Biochemist: Which surface does this 65-residue minibinder cover? Its target is a Flavobacteriaceae DNA-binding response regulator of the NarL/FixJ family, with REC and HTH domains.

Target: MKKLTKLLIVDDHPMVVRGYEITLEQIQQHYPLDVYSSNDCDDVLLKMNELKDDFFELVLLDINLPGTESKSINDGEDLGMYLRRKFPQTKIIIQTGLNDMQYITNIFNSIKPEGFLIKSDIDEDVLITAVGRVLNNKTYYSERVNNLLSPTNFEDIYIDSYNRKILYHLSLGSKMKDLPNHIPLSLPTIERRKKELKKLLGVPEGGNVELLKMARTKGFI

Starting binder: MTREEIKEVIEELRETIKQFGEEDRKELEKMIEKAEEILKKDDDLDEVRKALVKILFKLINLYSS

Computed backbone of the complex, before any changes:
């Protein structure tokens, strides 16, 4: 029996969640999804904590989400940054109604989401395409987002969830030999992936210090 | 979706649209009426589902202010 891919929908409007749920039912044959929803930041944090050793493969995050009483998260952007730091394996598709060029650029730079959609552009086909591409380790950005980011993108660099975990644990000071304790991959596989990461981040001859410095500069850690 | 689930979504939509201004509410009401007509005329529930999803995604746009 294949493990279901856990997907979390985050939006404070129940009928929006309902539309996403109905739409995602149409792709269950291709992506056997276990779909969850949250209407606020506190519930997101609760659901993330309840998974223990598992994780949401994908979060559909409304950036306009109100903050939480816990005060560590003041809005949906803060939540997205928290998810990126705490759960580096989780892919993020952002939805926003804001068209302000500087706002979109700031959110992209702070979260580096795998998907970024303007709500006025979303329909059934767009949602299905975005979810499908991101689950297949690709990115999906609305045309307006692509146009706004085109002059500011250095390169369309994609770093998958395992490679993000490698960067994360190295940033905490973990030794290479200990990474298999945290990442379900063999040490030779992790070593190969680190070499690929150095190429992707433009430091093929660098050490861990150069790798991590570039990763921080580009927002991957 | 079953016919019962479709009717439940329509009922929820009719309640939800009350929060919007007159122009938006009238447009949404027309879309809901069209979905109801499809439900009456046709056993193809997928067509009704698609009509409902268009309404739900329109709500996404309206909440984006």

Structural biologist: Mainly through its third helix, it covers the target's helical stretch from Met15 to Gln26 and a neighboring patch from Lys119 to Leu127. All the structures and binding effects we discuss are computed, not measured.

Biochemist: What happens to binding with Glu12 to Gly, Leu56 to Met and Phe57 to Tyr in the binder?

Structural biologist: Glu12 and Leu56 touch target Met15, Leu56 also meets Gly19, and Phe57 spans both patches. Predicted binding improves, so all three replacements stay. Met56 additionally reaches target Arg18 and Ile22, while Tyr57 hydrogen-bonds to Thr23. The longer reach or the new hydroxyl may help, but their effects aren't separated.

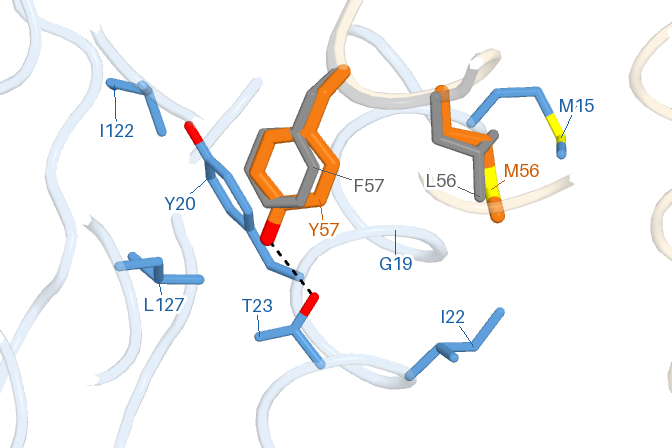
Phe57 to Tyr and Leu56 to Met near target Met15, Ile22 and Thr23, with old side chains gray, new ones orange and target residues blue. Throughout, dashed lines are the polar contacts of just the one model drawn; some don't hold up in repeat predictions, and the text doesn't count them.

Biochemist: Do Glu33 to Arg, Leu59 to Ile and Asn61 to Glu raise binding?

Structural biologist: Glu33 has no steady contact, Leu59 grazes target Met15 and Val16, and Asn61 rests on Ser120. Predicted binding falls. Glu61 keeps that contact, but Ile59 disengages and binder Thr16 leaves target Met15, so looser packing may contribute.

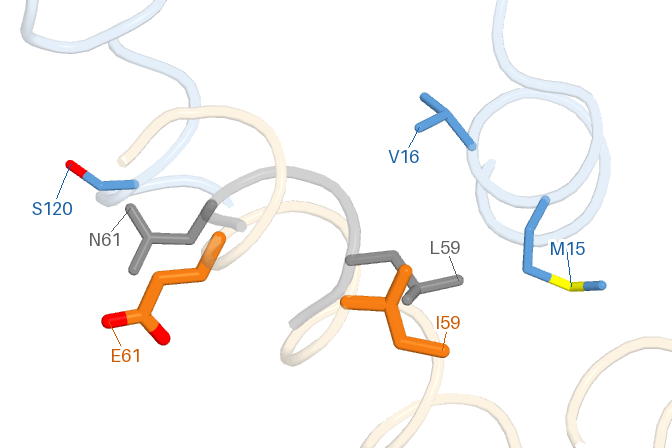
Asn61 to Glu and Leu59 to Ile, with target Met15, Val16 and Ser120.

Biochemist: Would Leu13 to Asn, Thr16 to Ser and Met56 to Ala bind more poorly than the best design so far, as a colleague thinks, or not?

Structural biologist: All three original residues contact target Met15. The prediction agrees with your colleague. Their replacements only brush it, probably leaving its hydrophobic side chain less covered.

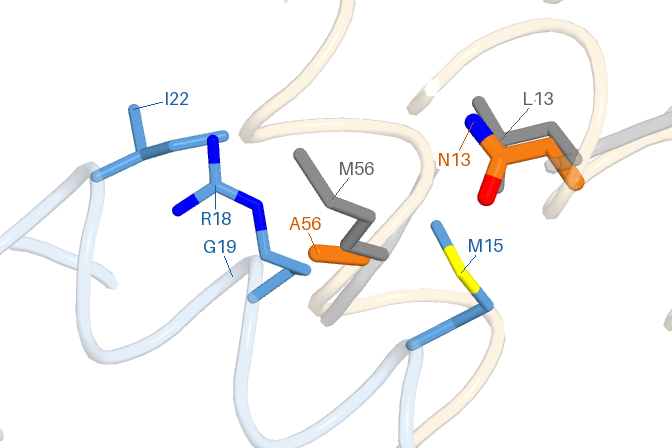
Met56 to Ala and Leu13 to Asn, with target Met15 and Gly19.

Biochemist: What do Asp46 to Glu, Asn61 to Met and Ser65 to Gln do to the complex?

Structural biologist: Asp46 grazes target Gln26, Asn61 meets Ser120, and Ser65 has no steady partner. The complex is predicted to strengthen, making this the best design so far. Contacts hardly change, apart from Gln65 brushing target Asn99, and don't explain the gain.

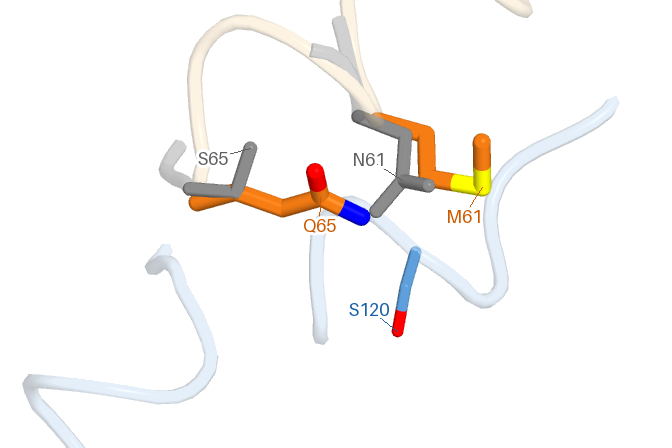
Asn61 to Met and Ser65 to Gln, with target Ser120.

Biochemist: How does a design with Met1 to Glu, Arg49 to Leu and Ile60 to Lys rank against that one?

Structural biologist: Met1 and Arg49 touch target Ile22, Arg49 also forms a salt bridge with Glu124, and Ile60 lies against Val16, Tyr20 and Lys119. It ranks far below in predicted binding. Lys60 hydrogen-bonds to the target backbone, but losing the salt bridge and packing on Ile22 may outweigh that.

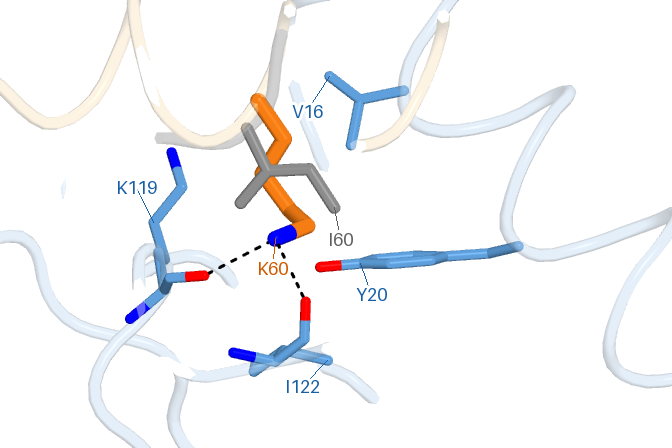
Ile60 to Lys, with target Val16, Tyr20, Lys119 and Ile122.

Biochemist: What happens with Leu13 to Asn and Val53 to Thr?

Structural biologist: Leu13 covers target Met15, and Val53 sits against Ile22 and Glu124. Binding is expected to deteriorate sharply. Asn13 scarcely reaches Met15 and Thr53 loses Ile22, suggesting that polar groups suit these hydrophobic partners poorly.

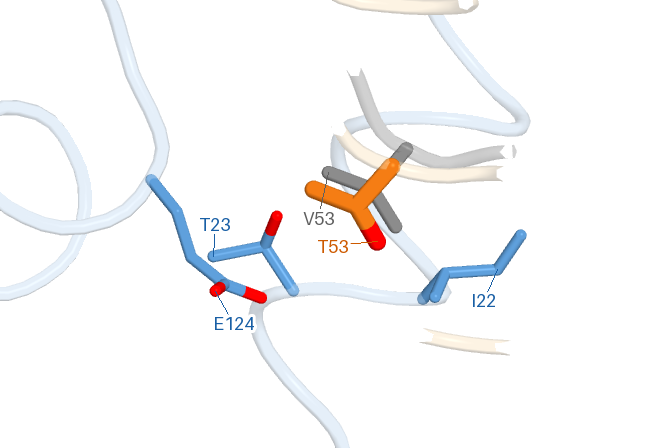
Val53 to Thr, with target Ile22, Thr23 and Glu124.

Biochemist: Tell me whether Glu5 to Trp and Arg49 to Val raise binding.

Structural biologist: Glu5 pairs with target Arg18, though near the like-charged Glu25; Arg49 contacts Ile22, Gln26 and Glu124. They greatly lower predicted binding. Trp5 settles on target Ile22, which Val49 only grazes. Both salt bridges disappear, a plausible cause.

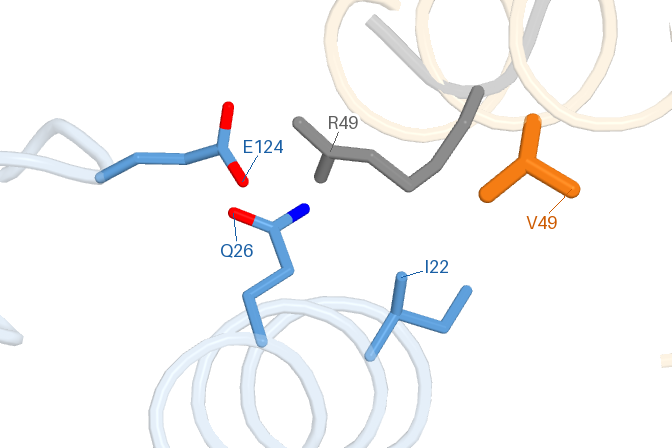
Arg49 to Val, with target Ile22, Gln26 and Glu124.

Biochemist: Take Leu13 to Tyr, Arg49 to Phe and Leu59 to Glu. My colleague guesses weaker binding; what is your view?

Structural biologist: Leu13 and, faintly, Leu59 touch target Met15, while Arg49 pairs with Glu124. Predicted binding is far weaker. The binder can't be placed reliably here, so there are no trustworthy contacts to explain why.

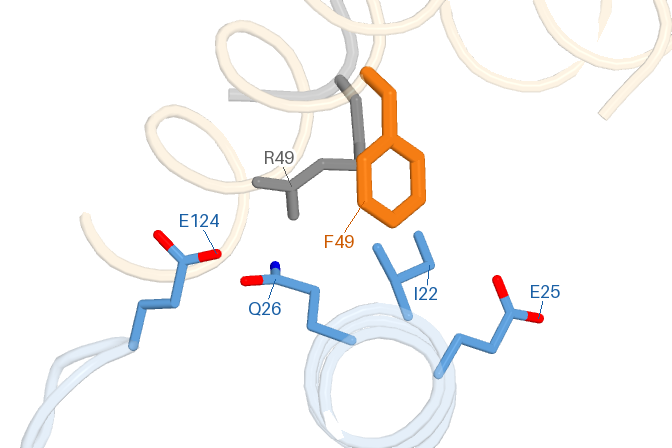
Arg49 to Phe, with target Ile22, Glu25, Gln26 and Glu124.

Biochemist: How do Glu5 to Ala, Met56 to Ser and Leu59 to Ile affect the complex?

Structural biologist: Glu5 pairs with target Arg18, Met56 spans Met15, Arg18, Gly19 and Ile22, and Leu59 skims Met15. The modelled complex weakens greatly. Ala5 and Ser56 make only light contact, and Ile59 nothing steady. Losing the salt bridge and packing together may be responsible.

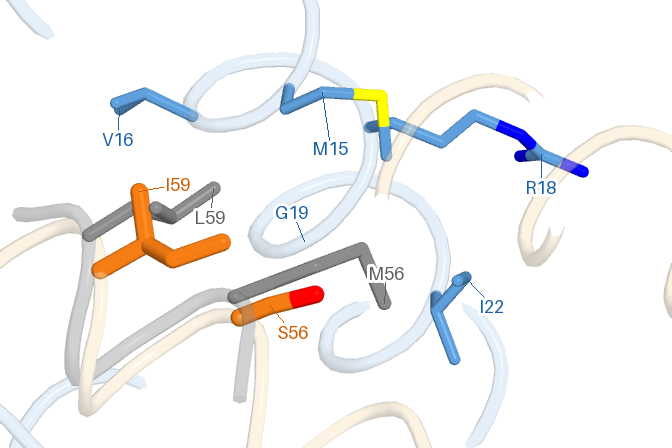
Met56 to Ser and Leu59 to Ile, with target Met15, Arg18 and Ile22.

Biochemist: Where would you rank Leu13 to Asn, Met56 to Ala and Tyr63 to Lys?

Structural biologist: Leu13 and Met56 share target Met15, and Tyr63 rests on His13 and Val16. Predicted binding is far below the best design so far. Asn13 and Ala56 lose Met15, and Lys63 keeps only His13, so reduced hydrophobic contact is a likely reason.

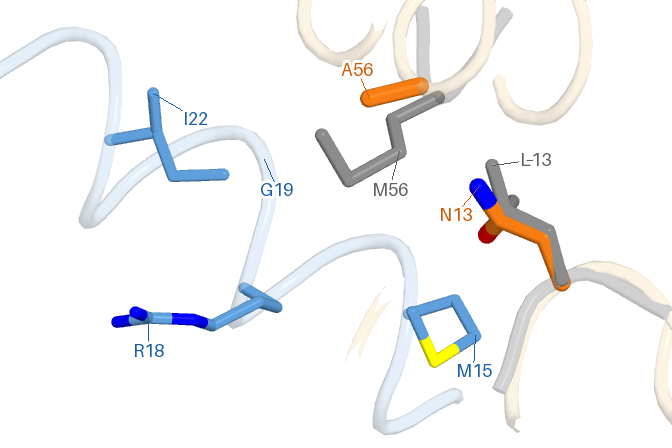
Met56 to Ala and Leu13 to Asn, with target Met15, Gly19 and Ile22.

Biochemist: What happens when the binder carries Thr16 to Glu and Tyr57 to Leu?

Structural biologist: Thr16 touches target Met15; Tyr57 contacts Tyr20, Thr23 and Ile122 through Glu124. Predicted binding deteriorates. Glu16 gains a hydrogen bond to Met15's backbone, but Leu57 loses Ile22's neighbor Thr23 as well as Ile122, perhaps for want of the ring's reach and hydroxyl.

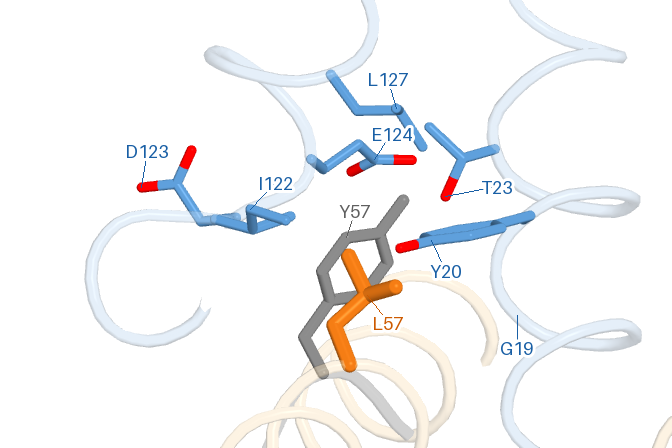
Tyr57 to Leu, with target Tyr20, Thr23 and Ile122.

Biochemist: Does binding rise with Val9 to Met, Ile60 to Val and Met61 to Ser?

Structural biologist: Val9 skims target Met15, Arg18 and Ile22, Ile60 meets Val16, Tyr20 and Lys119, and Met61 touches Ser120. No, it is predicted to drop. Met9 leans on target Ile22, Val60 loses Tyr20, and Ser61 hardly reaches Ser120. Binder Glu5 also loses its salt bridge, which may matter, though no cause is isolated.

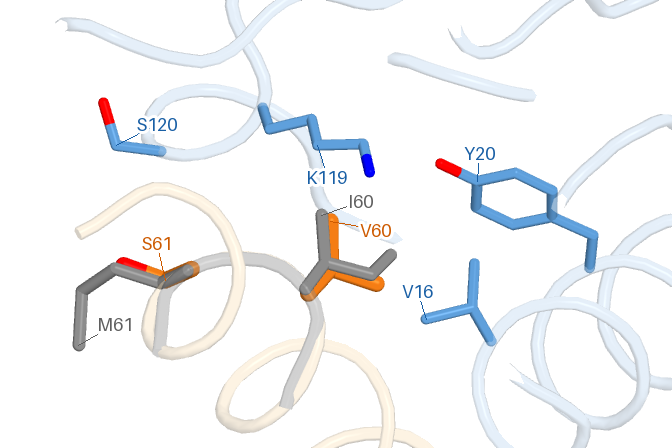
Ile60 to Val and Met61 to Ser, with target Tyr20 and Ser120.

Biochemist: For Leu59 to Ile, Ile60 to Gly and Tyr63 to Arg, my colleague guesses poorer binding. Do you agree?

Structural biologist: Leu59 grazes target Met15, Ile60 and Tyr63 share Val16, and Tyr63 also meets His13. No, predicted binding is comparable, and the design isn't kept. Gly60 makes little contact and Arg63 retains only His13, but binder Met61 and Ser64 engage target Lys119 and binder Tyr57 gains Gly19, possibly compensating.

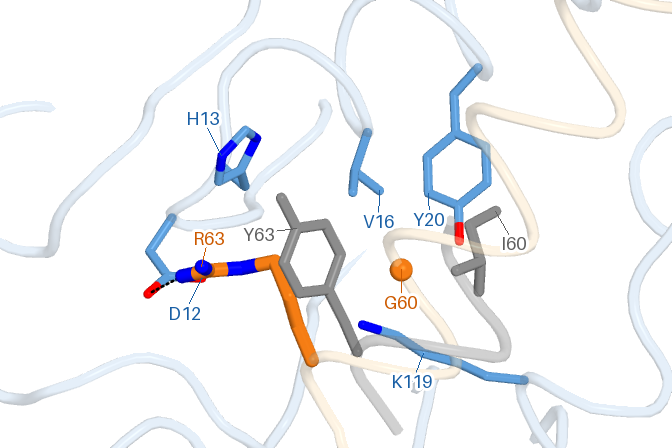
Ile60 to Gly and Tyr63 to Arg, with target His13, Val16 and Lys119.

Biochemist: What do Gln19 to Glu and Ile60 to Gly do to the strength of the complex?

Structural biologist: Binder Gln19 has no steady partner, while Ile60 sits against target Val16, Tyr20 and Lys119. They strengthen it in the prediction, and both carry forward. Glu19 remains free and Gly60 makes only faint contact, yet Tyr57 again gains target Gly19. Removing bulk may let the helix settle closer, although the added charge could also contribute.

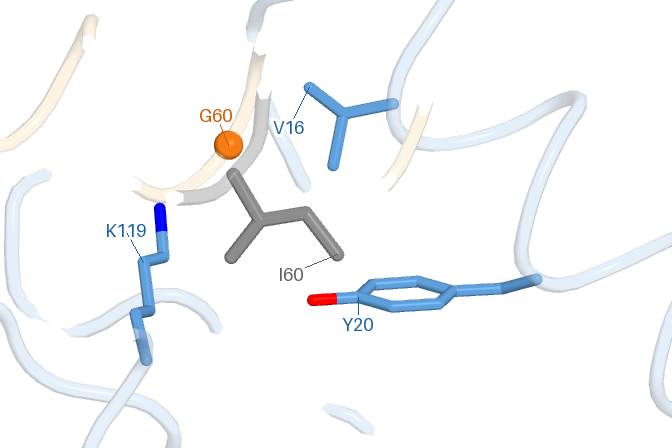
Ile60 to Gly, with target Val16, Tyr20 and Lys119.

Biochemist: Against that design, how do Met1 to Leu, Val53 to Thr and Tyr57 to Asp rank?

Structural biologist: Met1 and Val53 touch target Ile22, and Tyr57 bridges both patches. They rank far lower in predicted binding. Leu1 keeps Ile22, but Thr53 and Asp57 make only glancing contacts. Besides lacking the ring, Asp57 may be repelled by target Asp123 and Glu124.

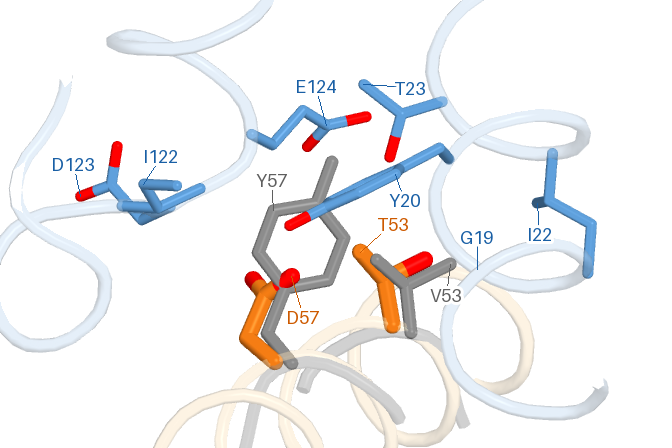
Tyr57 to Asp and Val53 to Thr, with target Ile22, Asp123 and Glu124.

Biochemist: What happens with just Met56 to Ser and Leu59 to Ile?

Structural biologist: Met56 lies across target Met15, Arg18, Gly19 and Ile22, and Leu59 brushes Met15 and Val16. Predicted binding stays level, so neither is adopted. Ser56 hydrogen-bonds to the target backbone at Met15 and Gly19, perhaps offsetting lost packing. The earlier design with this pair lacked Glu5 and still had Ile60 and Gln19, so context apparently matters.

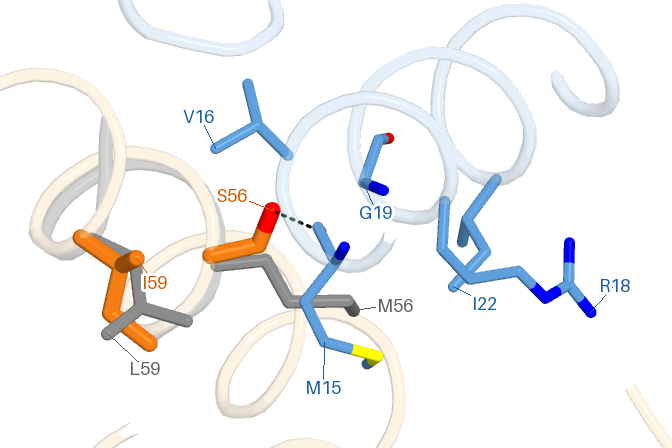
Met56 to Ser and Leu59 to Ile, with target Met15, Val16 and Gly19.

Biochemist: Do Leu59 to Asp, Gly60 to Ala and Tyr63 to Phe raise binding?

Structural biologist: Leu59 and Gly60 lightly touch target Val16, and Tyr63 rests on it and His13. No, predicted binding falls steeply. Asp59 hydrogen-bonds to target His13 and presses on Met15, Ala60 meets Val16, and Phe63 keeps only His13. A charge against hydrophobic Met15 may be costly, but the contacts don't settle the cause.

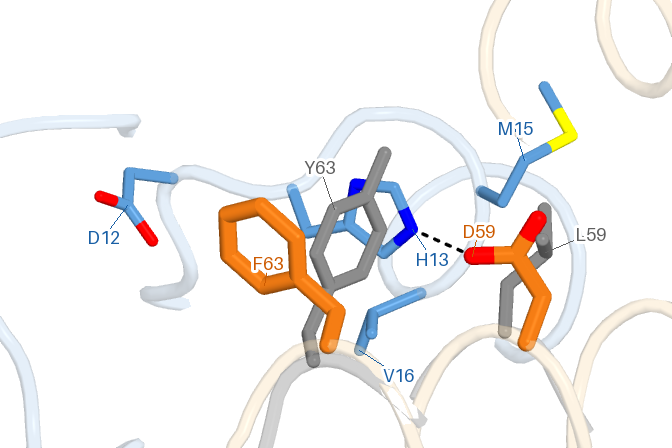
Tyr63 to Phe and Leu59 to Asp, with target His13, Met15 and Val16.

Biochemist: Which design is best overall?

Structural biologist: The one carrying Gly12, Glu19, Glu46, Met56, Tyr57, Gly60, Met61 and Gln65. Its interface is confidently modelled, and it is predicted to bind far better than the start.

Final binder: MTREEIKEVIEGLRETIKEFGEEDRKELEKMIEKAEEILKKDDDLEEVRKALVKIMYKLGMLYSQ

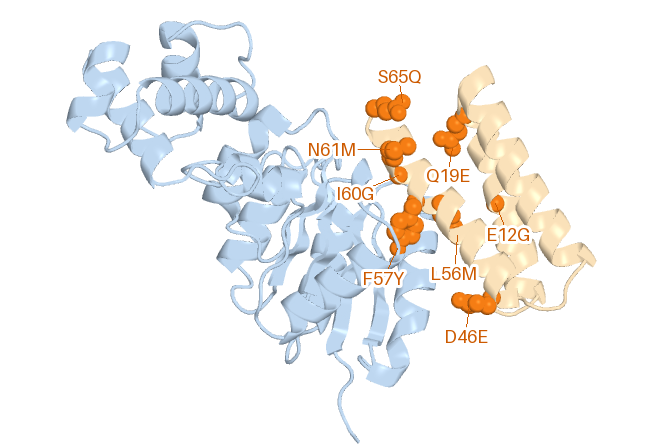
The final complex, with the target pale blue, the binder pale orange and side chains that differ from the start as orange spheres.

Biochemist: So what does this target want from a binder?

Structural biologist: Replacements come in groups, so individual preferences are inferences. On the third helix, the predictions favor Tyr57, whose ring spans both patches and whose hydroxyl can reach target Thr23; Arg49, paired with target Glu124; and hydrophobic Val53 against target Ile22. On the first, they favor Leu13 over target Met15 and acidic Glu5 near target Arg18.

Binder Met56 gives broad packing, though serine can match it in one setting, while Met61 and Tyr63 cover target Ser120 and His13. Position 60 needs no side chain in these models, so more contact isn't always better. The predictions argue against polar replacements at binder positions 13 and 53, losing the arginine at 49, and acidic side chains at 57 or 59.